The antibody Fv covered a largely helical surface of a bacterial rubrerythrin diiron-binding domain-containing protein, taking in parts of two helices, an adjoining loop and the C-terminal tail. All structures and outcomes here were computed, and none was checked by experiment.

Target: MTIQTASEGISFARELETKSADFYEQLAGKFPAQAETFRSYAAANKKHVTNIERAYYGVITDAIEGCYAFKLEPEQYPLDWELGEVPELSSVLAKALQNEETIVRFYKEAAEQSKGTMADVPRAFLLVARKHEERIEELKSLAARQ

Starting Fv: VH: QVQLQESGPGLVKPSETLSLTCTVSGFSVSDYGWHWVRQAPGKGLEWLGVISTDGGIYYNTPFTSRLTISVDTSKNQFSLKLSSVTAADTAVYYCARGLDMAMDHWGQGTLVTVSS VL: EIVLTQSPDFQSVTPKEKVTITCRASQSVIFLLHWYQQKPDQSPKLLIKHAKTLESGIPSRFSGSGSGTDFTLTINSLEAEDAATYYCQQAQSSPRTFGQGTKLEIK

A model of the two together, with the target as the first chain:
Amino acid sequence: MTIQTASEGISFARELETKSADFYEQLAGKFPAQAETFRSYAAANKKHVTNIERAYYGVITDAIEGCYAFKLEPEQYPLDWELGEVPELSSVLAKALQNEETIVRFYKEAAEQSKGTMADVPRAFLLVARKHEERIEELKSLAARQ
Amino acid sequence: QVQLQESGPGLVKPSETLSLTCTVSGFSVSDYGWHWVRQAPGKGLEWLGVISTDGGIYYNTPFTSRLTISVDTSKNQFSLKLSSVTAADTAVYYCARGLDMAMDHWGQGTLVTVSS
Amino acid sequence: EIVLTQSPDFQSVTPKEKVTITCRASQSVIFLLHWYQQKPDQSPKLLIKHAKTLESGIPSRFSGSGSGTDFTLTINSLEAEDAATYYCQQAQSSPRTFGQGTKLEIK
Repeated sequence: MTIQTASEGISFARELETKSADFYEQLAGKFPAQAETFRSYAAANKKHVTNIERAYYGVITDAIEGCYAFKLEPEQYPLDWELGEVPELSSVLAKALQNEETIVRFYKEAAEQSKGTMADVPRAFLLVARKHEERIEELKSLAARQ
Repeated sequence: QVQLQESGPGLVKPSETLSLTCTVSGFSVSDYGWHWVRQAPGKGLEWLGVISTDGGIYYNTPFTSRLTISVDTSKNQFSLKLSSVTAADTAVYYCARGLDMAMDHWGQGTLVTVSS
Repeated sequence: EIVLTQSPDFQSVTPKEKVTITCRASQSVIFLLHWYQQKPDQSPKLLIKHAKTLESGIPSRFSGSGSGTDFTLTINSLEAEDAATYYCQQAQSSPRTFGQGTKLEIK
């Protein structure tokens, strides 16, 4: 339940990025006018995982993997990836924005909790948080016409 | 500079179809989401539906069987048809522009009375 | 469907007083909660979008706060022209829904 070890934190980050990528791939299928944008988001999520994993495995040790770097409650980071049968563009943009804000909160908190114990990993979390913040601004611009 | 104007008959007989048109000035109807909202006399606001920029049309649940929203880009208009009306459909009907997921510009509203 | 419950339904207020109106959502709407003002025989007017952002041309005595399920519209130093009915509205989920309204009258 509580995410405590370094490896648990990395696994949670991987899972949320993977589900986010799947979510944007689904949106691309349902909204052709925005498909290029949504697919670019899904591709970026995969790069986020690569960036985080390179930082984590670049500092290697079994001691870091089992280190109690975190005290994170997944319940404080609710994410909703479900789409209805006939999704409305404004509703999916609102959901996307909600999820992105939650992801930014997660990475910022994870970075704060892991500084001093996980070498370059906190910097990778903040870099990825910045990428999600940039996505938030793009999504807000799209939503502005709704 | 933005202008929305509702037009249509003010009196509709029960069981017939209420038909309204919103004429948009200052913007292309294809560039924004557009909403219909109504207000029965002395009552609150009731959202009816929207046409989104992607052409998707979404209705409030009680209206899914009776309500049709359409757009005519050549006339820069969007329209509402509500079938099988009753006295409960008597209301002021508003059209509104969607912006930032809010409704930032509203027409002046048109009263439609359903009466024999 | 998300139900918005405003409180109070009606309030008689003295000019220059601070007025607060609350809106409670049955489910989280995060920040996608808007406030509208409607004066008698007029169309609704957007006051505040996204819980806290004051719409252009709206006097600074209006402010909004809250997130998630609990939201507040505040009028600092009420003026006579603020007598109106106020509605909250959520855009988080389809269908879009309004609160039942709060009517303010000047005492």

Numbering runs sequentially along each chain, and binder residues are marked heavy or light. Initially, the heavy-chain loops gathered around target Ala143 to Gln146, while the light chain reached Glu88, Ser90, Ala94 and Gln98. Each mutant was built on and compared with the template, the best design up to that point.

## Heavy G33E/Y58W/D100W

Against the template, heavy G33E/Y58W/D100W was predicted to be far worse. Heavy Gly33, Tyr58 and Asp100 had hydrogen-bonded to the target backbone at Arg145, Pro87 and Ala144, respectively. No reliable binding mode remained, and the three enlargements could not be judged separately.

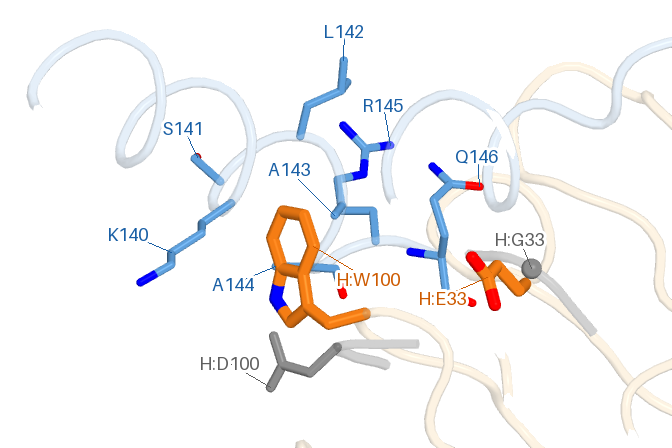
Heavy G33E/D100W is laid onto the template's pose, with old side chains gray, new ones orange and target Lys140 to Gln146 blue. Each close-up shows one of several predicted models, with close polar atoms joined by dashes; a bond that most other predictions lack is treated as absent in the text.

## Heavy S52K, light I30S

With heavy S52K and light I30S, modelled affinity sank far below the template's. Heavy Ser52 had grazed target Glu88 and Gln146, and light Ile30 had rested on Gln98. The mutant's placement was uncertain; crowding by lysine or lost isoleucine packing could have been responsible.

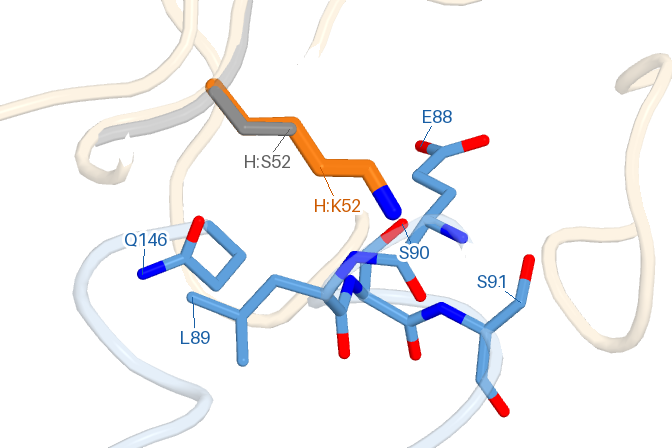
Heavy S52K is overlaid on the template near target Glu88 and Gln146.

## Heavy D100F

Heavy D100F was expected to weaken binding greatly. The aspartate had lain against target Ala144, bonded backbone to backbone. Phenylalanine offered the same backbone groups but yielded no dependable complex, suggesting that its ring disturbed the loop's fit.

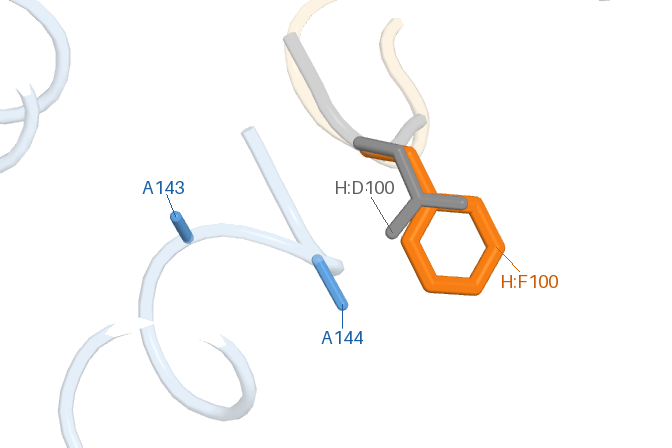
Heavy D100F appears beside target Ala143 and Ala144.

## Heavy D100Y/M101Y

The heavy D100Y/M101Y mutant was a much weaker predicted binder. It again put a ring at the position facing target Ala144, and replaced the flexible methionine lying against Ser90, Ala94 and Ala143. Either swap might have explained its failure to dock convincingly.

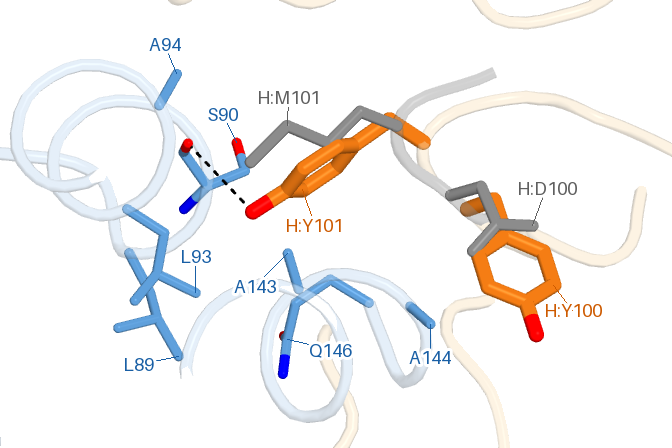
Heavy D100Y/M101Y is shown with target Ser90, Ala94, Ala143 and Ala144.

## Heavy T53H

The heavy T53H swap sharply reduced computed affinity. Threonine had nestled against target Arg145 and Gln146, hydrogen-bonding to the latter. Histidine left the complex ill-defined, perhaps because its ring could not reproduce the small hydroxyl's geometry.

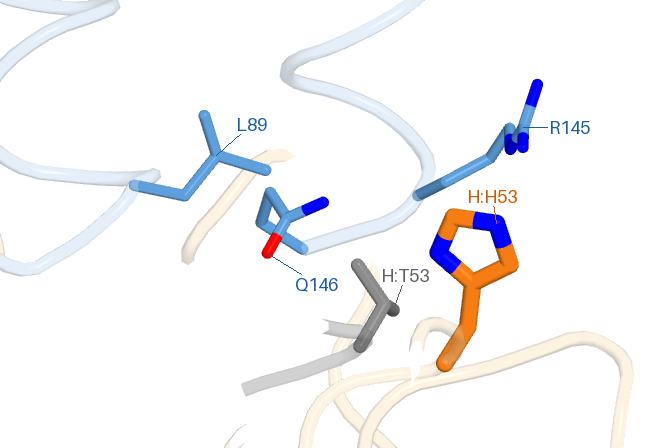
Heavy T53H appears with target Leu89, Arg145 and Gln146.

## Heavy G33A/M101E

Introduced into the template, heavy G33A/M101E severely compromised predicted affinity, and no trustworthy arrangement emerged. Alanine may have crowded the backbone bond to target Arg145, while glutamate brought charge to a position that had faced nonpolar Ala94 and Ala143.

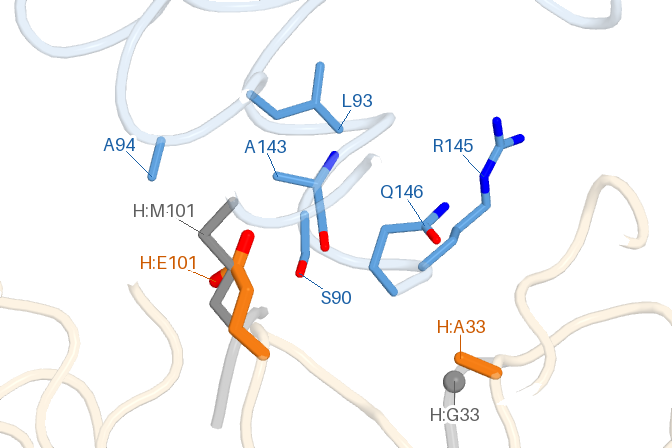
Heavy G33A/M101E is shown with target Ala94, Ala143 and Arg145.

## Heavy D54F

Compared with the template, heavy D54F was computed to be far worse. Aspartate had touched target Phe31 and Leu89, seemingly suitable neighbours for an aromatic ring. Yet the mutant could not be placed reliably, which those contacts did not explain.

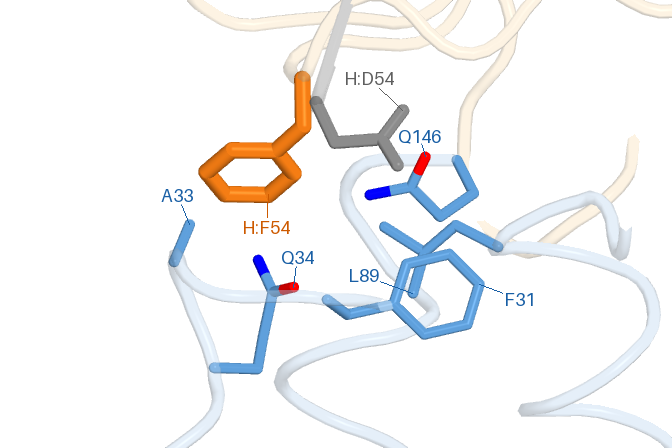
Heavy D54F is overlaid on the template near target Phe31 and Leu89.

## Heavy T53R

The heavy T53R mutant's predicted affinity fell far below the template's. No clear interface replaced threonine's contacts with target Arg145 and Gln146. Arginine, like histidine, was probably too large, and its charge may also have repelled Arg145.

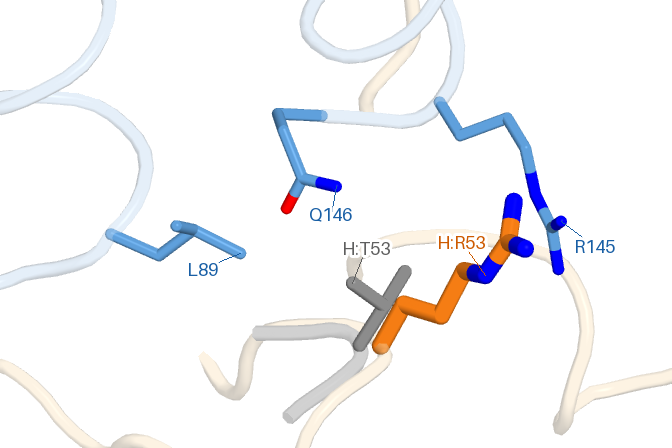
Heavy T53R is overlaid on the template near target Arg145 and Gln146.

## Heavy G98R, light L32I

Heavy G98R with light L32I was expected to weaken binding severely. The glycine had skimmed target Ala144 to Gln146, and the leucine had leaned on Ala94. The binding mode became uncertain, plausibly because arginine lacked room, although the light swap may have contributed.

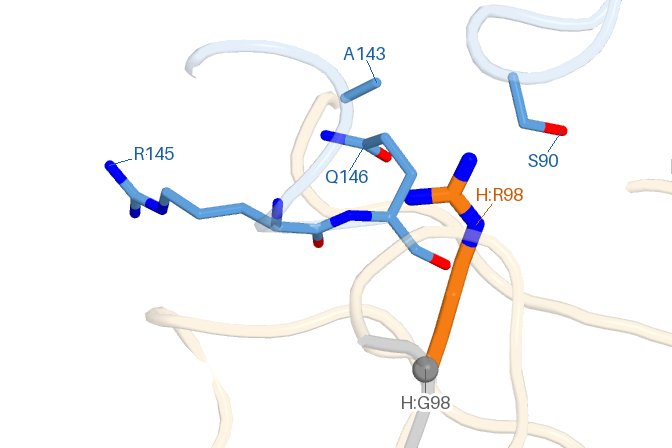
Heavy G98R is overlaid on the template near target Ala143, Arg145 and Gln146.

## Heavy L99G

Heavy L99G made a stronger predicted binder and became the template. Both leucine and glycine only brushed the target's tail. Light Gln92 exchanged its hydrogen bond to target Gln98 for a backbone-mediated one to Ser91, while heavy Asp100 lost packing on Ala144 and light Ser94 its bond to Glu88. These contacts did not explain the gain; glycine may have relaxed the loop.

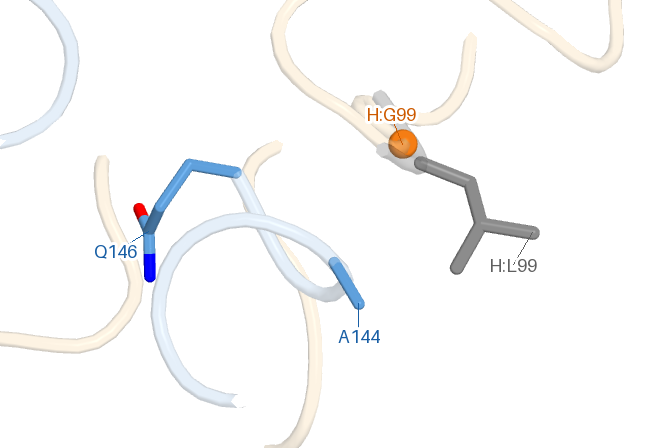
Heavy L99G appears beside target Ala144 and Gln146.

## Heavy Y32K/D54F, light I30Y

Heavy Y32K/D54F with light I30Y greatly reduced modelled affinity. The old side chains had met target Arg145, Leu89 and Gln98, respectively; the new ones could not be located with confidence. Heavy D54F had already fared badly alone, and lysine near Arg145 possibly added repulsion.

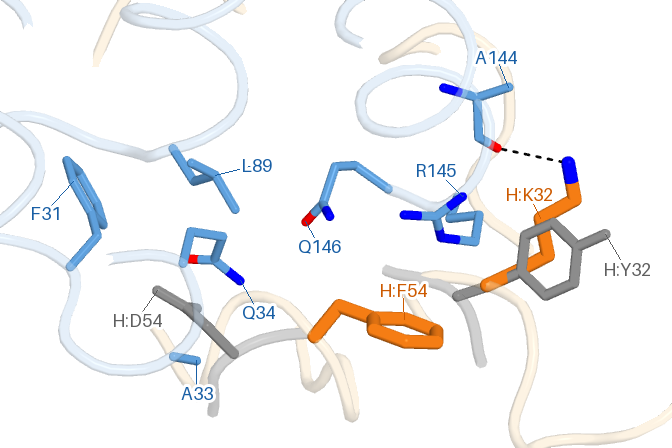
Heavy Y32K/D54F is shown with target Phe31, Leu89 and Arg145.

## Heavy D100Q, light Q92Y

Introducing heavy D100Q and light Q92Y compromised predicted affinity. The backbone bond from heavy position 100 moved from target Ala143, its partner in this template, to Ala144. Light Tyr92 lay against Ala94 but lacked the bond to Ser91. Either change could have carried the cost.

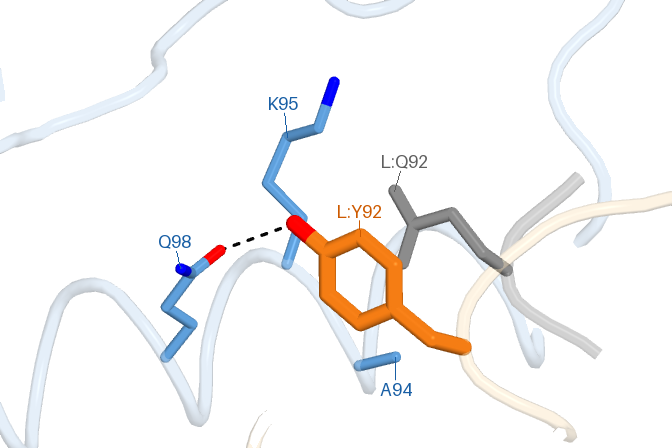
Light Q92Y appears with target Ala94, Lys95 and Gln98.

## Heavy Y32H, light Q92F/R96K

Against the template, heavy Y32H with light Q92F/R96K was predicted to be better, and all three swaps were kept. Heavy His32 still rested on target Arg145. Light Phe92 traded the Ser91 bond for packing against Ala94 and Gln98, while light Lys96 preserved the Glu88 salt bridge without bonding to Ser90. Light Phe31 also reached target Glu101, and light Ser94 regained Glu88. Broader light-chain packing was a plausible cause.

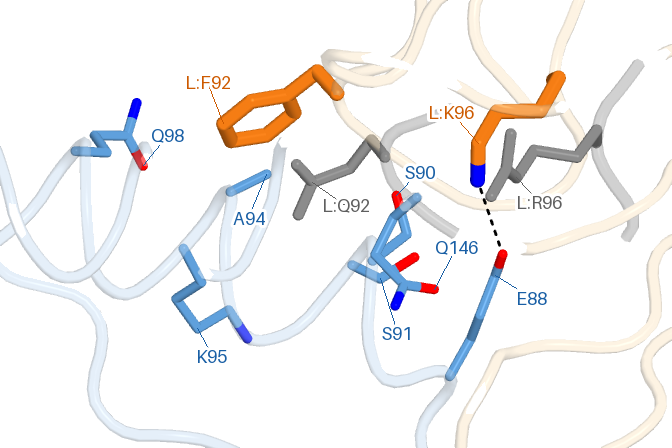
Light Q92F/R96K is shown with target Glu88, Ser90, Ala94 and Gln98.

## Heavy D54E, light S93P

With heavy D54E and light S93P, computed affinity dropped below the template's. The longer acid lay against target Leu89 instead of Phe31, and proline, like serine, only grazed Ser91. Light Ile30 and Phe92 gained packing, but heavy Tyr58 lost its hold on target Pro87, and light Phe31 left Glu101. Those losses may have outweighed the gains, though neither swap could be singled out.

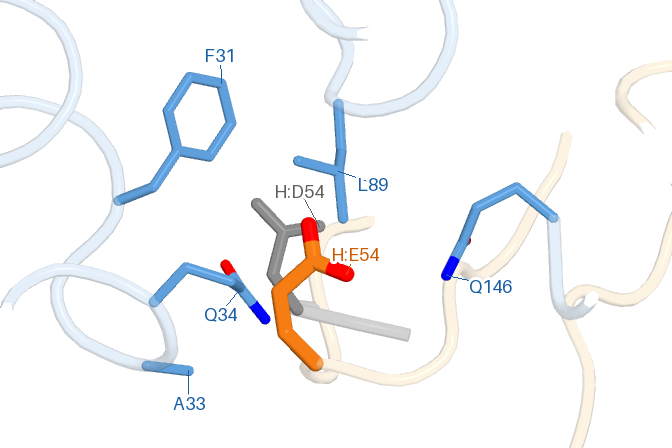
Heavy D54E appears with target Phe31 and Leu89.

## Heavy H32Y

Heavy H32Y was expected to leave binding about unchanged, and the template kept histidine. Either ring lay against target Arg145, so the gain that had accompanied heavy Y32H probably came from light Q92F/R96K.

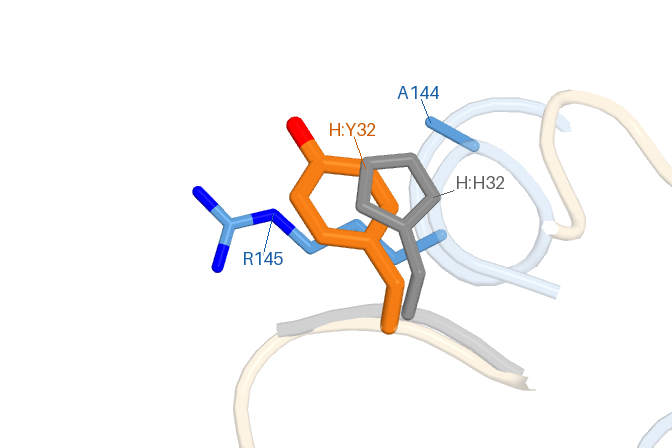
Heavy H32Y is shown beside target Ala144 and Arg145.

## Heavy Y58E, light K96R

Heavy Y58E with light K96R made a stronger predicted binder, which became the template. Tyrosine had covered target Val86 to Glu88 and bonded to Pro87's backbone; glutamate bonded to Ser91 and lay against Glu88 despite their like charges. Light Arg96 kept the Glu88 salt bridge and added hydrogen bonds to Ser90 and Ser91. Heavy Val50 and Ser52 also engaged Glu88, while light Ser94 released it and light Phe92 left Ala94. The reorganized polar network may have offset the repulsion, but neither swap was tested alone.

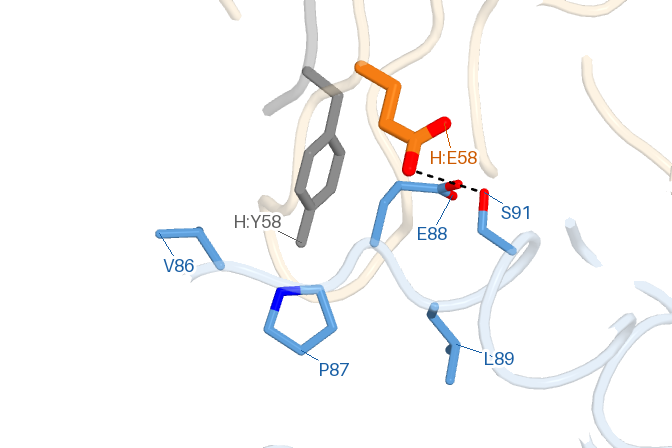
Heavy Y58E appears with target Pro87, Glu88 and Ser91.

## Heavy H32D/D54I/M101W

The heavy H32D/D54I/M101W swaps sharply reduced modelled affinity. Histidine had touched target Arg145, aspartate Phe31, and methionine Ser90, Leu93, Ala94 and Ala143. No credible complex remained. Tryptophan may have overfilled the methionine's site, although either other swap could have contributed.

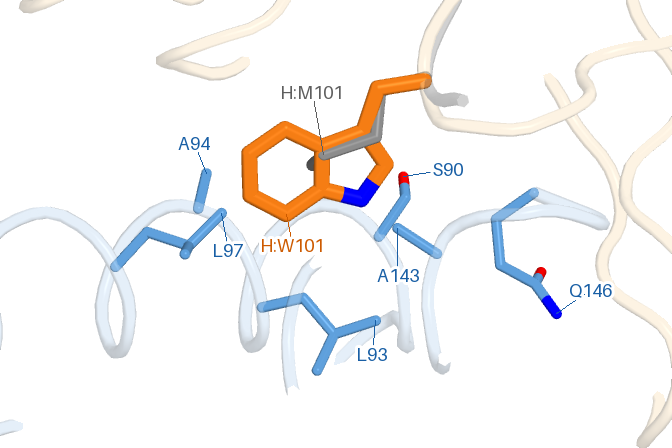
Heavy M101W is overlaid on the template near target Ser90, Leu93, Ala94 and Ala143.

## The resulting interface

The best design carried heavy Y32H/Y58E/L99G and light Q92F, with light position 96 back at arginine. It was predicted to bind far better than the starting Fv, through a confidently modelled interface.

Final Fv: VH: QVQLQESGPGLVKPSETLSLTCTVSGFSVSDHGWHWVRQAPGKGLEWLGVISTDGGIEYNTPFTSRLTISVDTSKNQFSLKLSSVTAADTAVYYCARGGDMAMDHWGQGTLVTVSS VL: EIVLTQSPDFQSVTPKEKVTITCRASQSVIFLLHWYQQKPDQSPKLLIKHAKTLESGIPSRFSGSGSGTDFTLTINSLEAEDAATYYCQQAFSSPRTFGQGTKLEIK

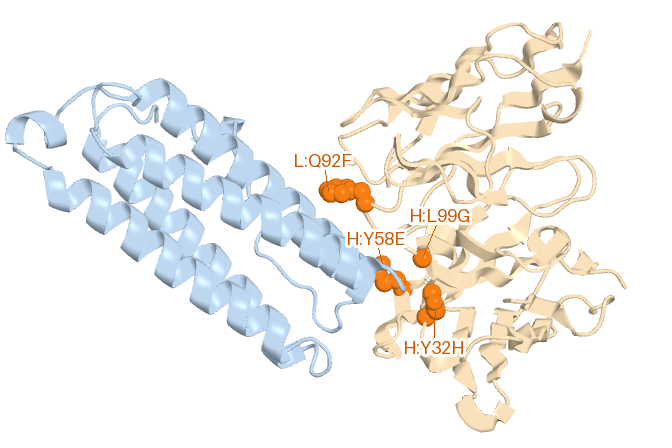
The final complex is shown with the target pale blue, the binder pale orange and side chains differing from the start as orange spheres.

The predictions favored small residues around the target's tail: heavy Gly33, Gly99 and Asp100 bonded backbone to backbone with Ala143 to Gln146, and heavy Thr53 bonded to Gln146. Histidine or tyrosine served at heavy 32 against Arg145, while flexible, nonpolar heavy Met101 lay between the helices. Light Ile30, Phe31, Leu32 and Phe92 supplied hydrophobic packing from target Ala94 to Glu101. Around target Glu88, Ser90 and Ser91, the preferred partners were polar: light Arg96 with heavy Ser52 and Glu58.

The predictions argued most clearly against histidine or arginine at heavy 53 and phenylalanine at heavy 54 or 100. They also disfavored enlarging heavy Gly33, Ser52 or Gly98 and putting a ring or charge at heavy 101, though those swaps were tried only in combination.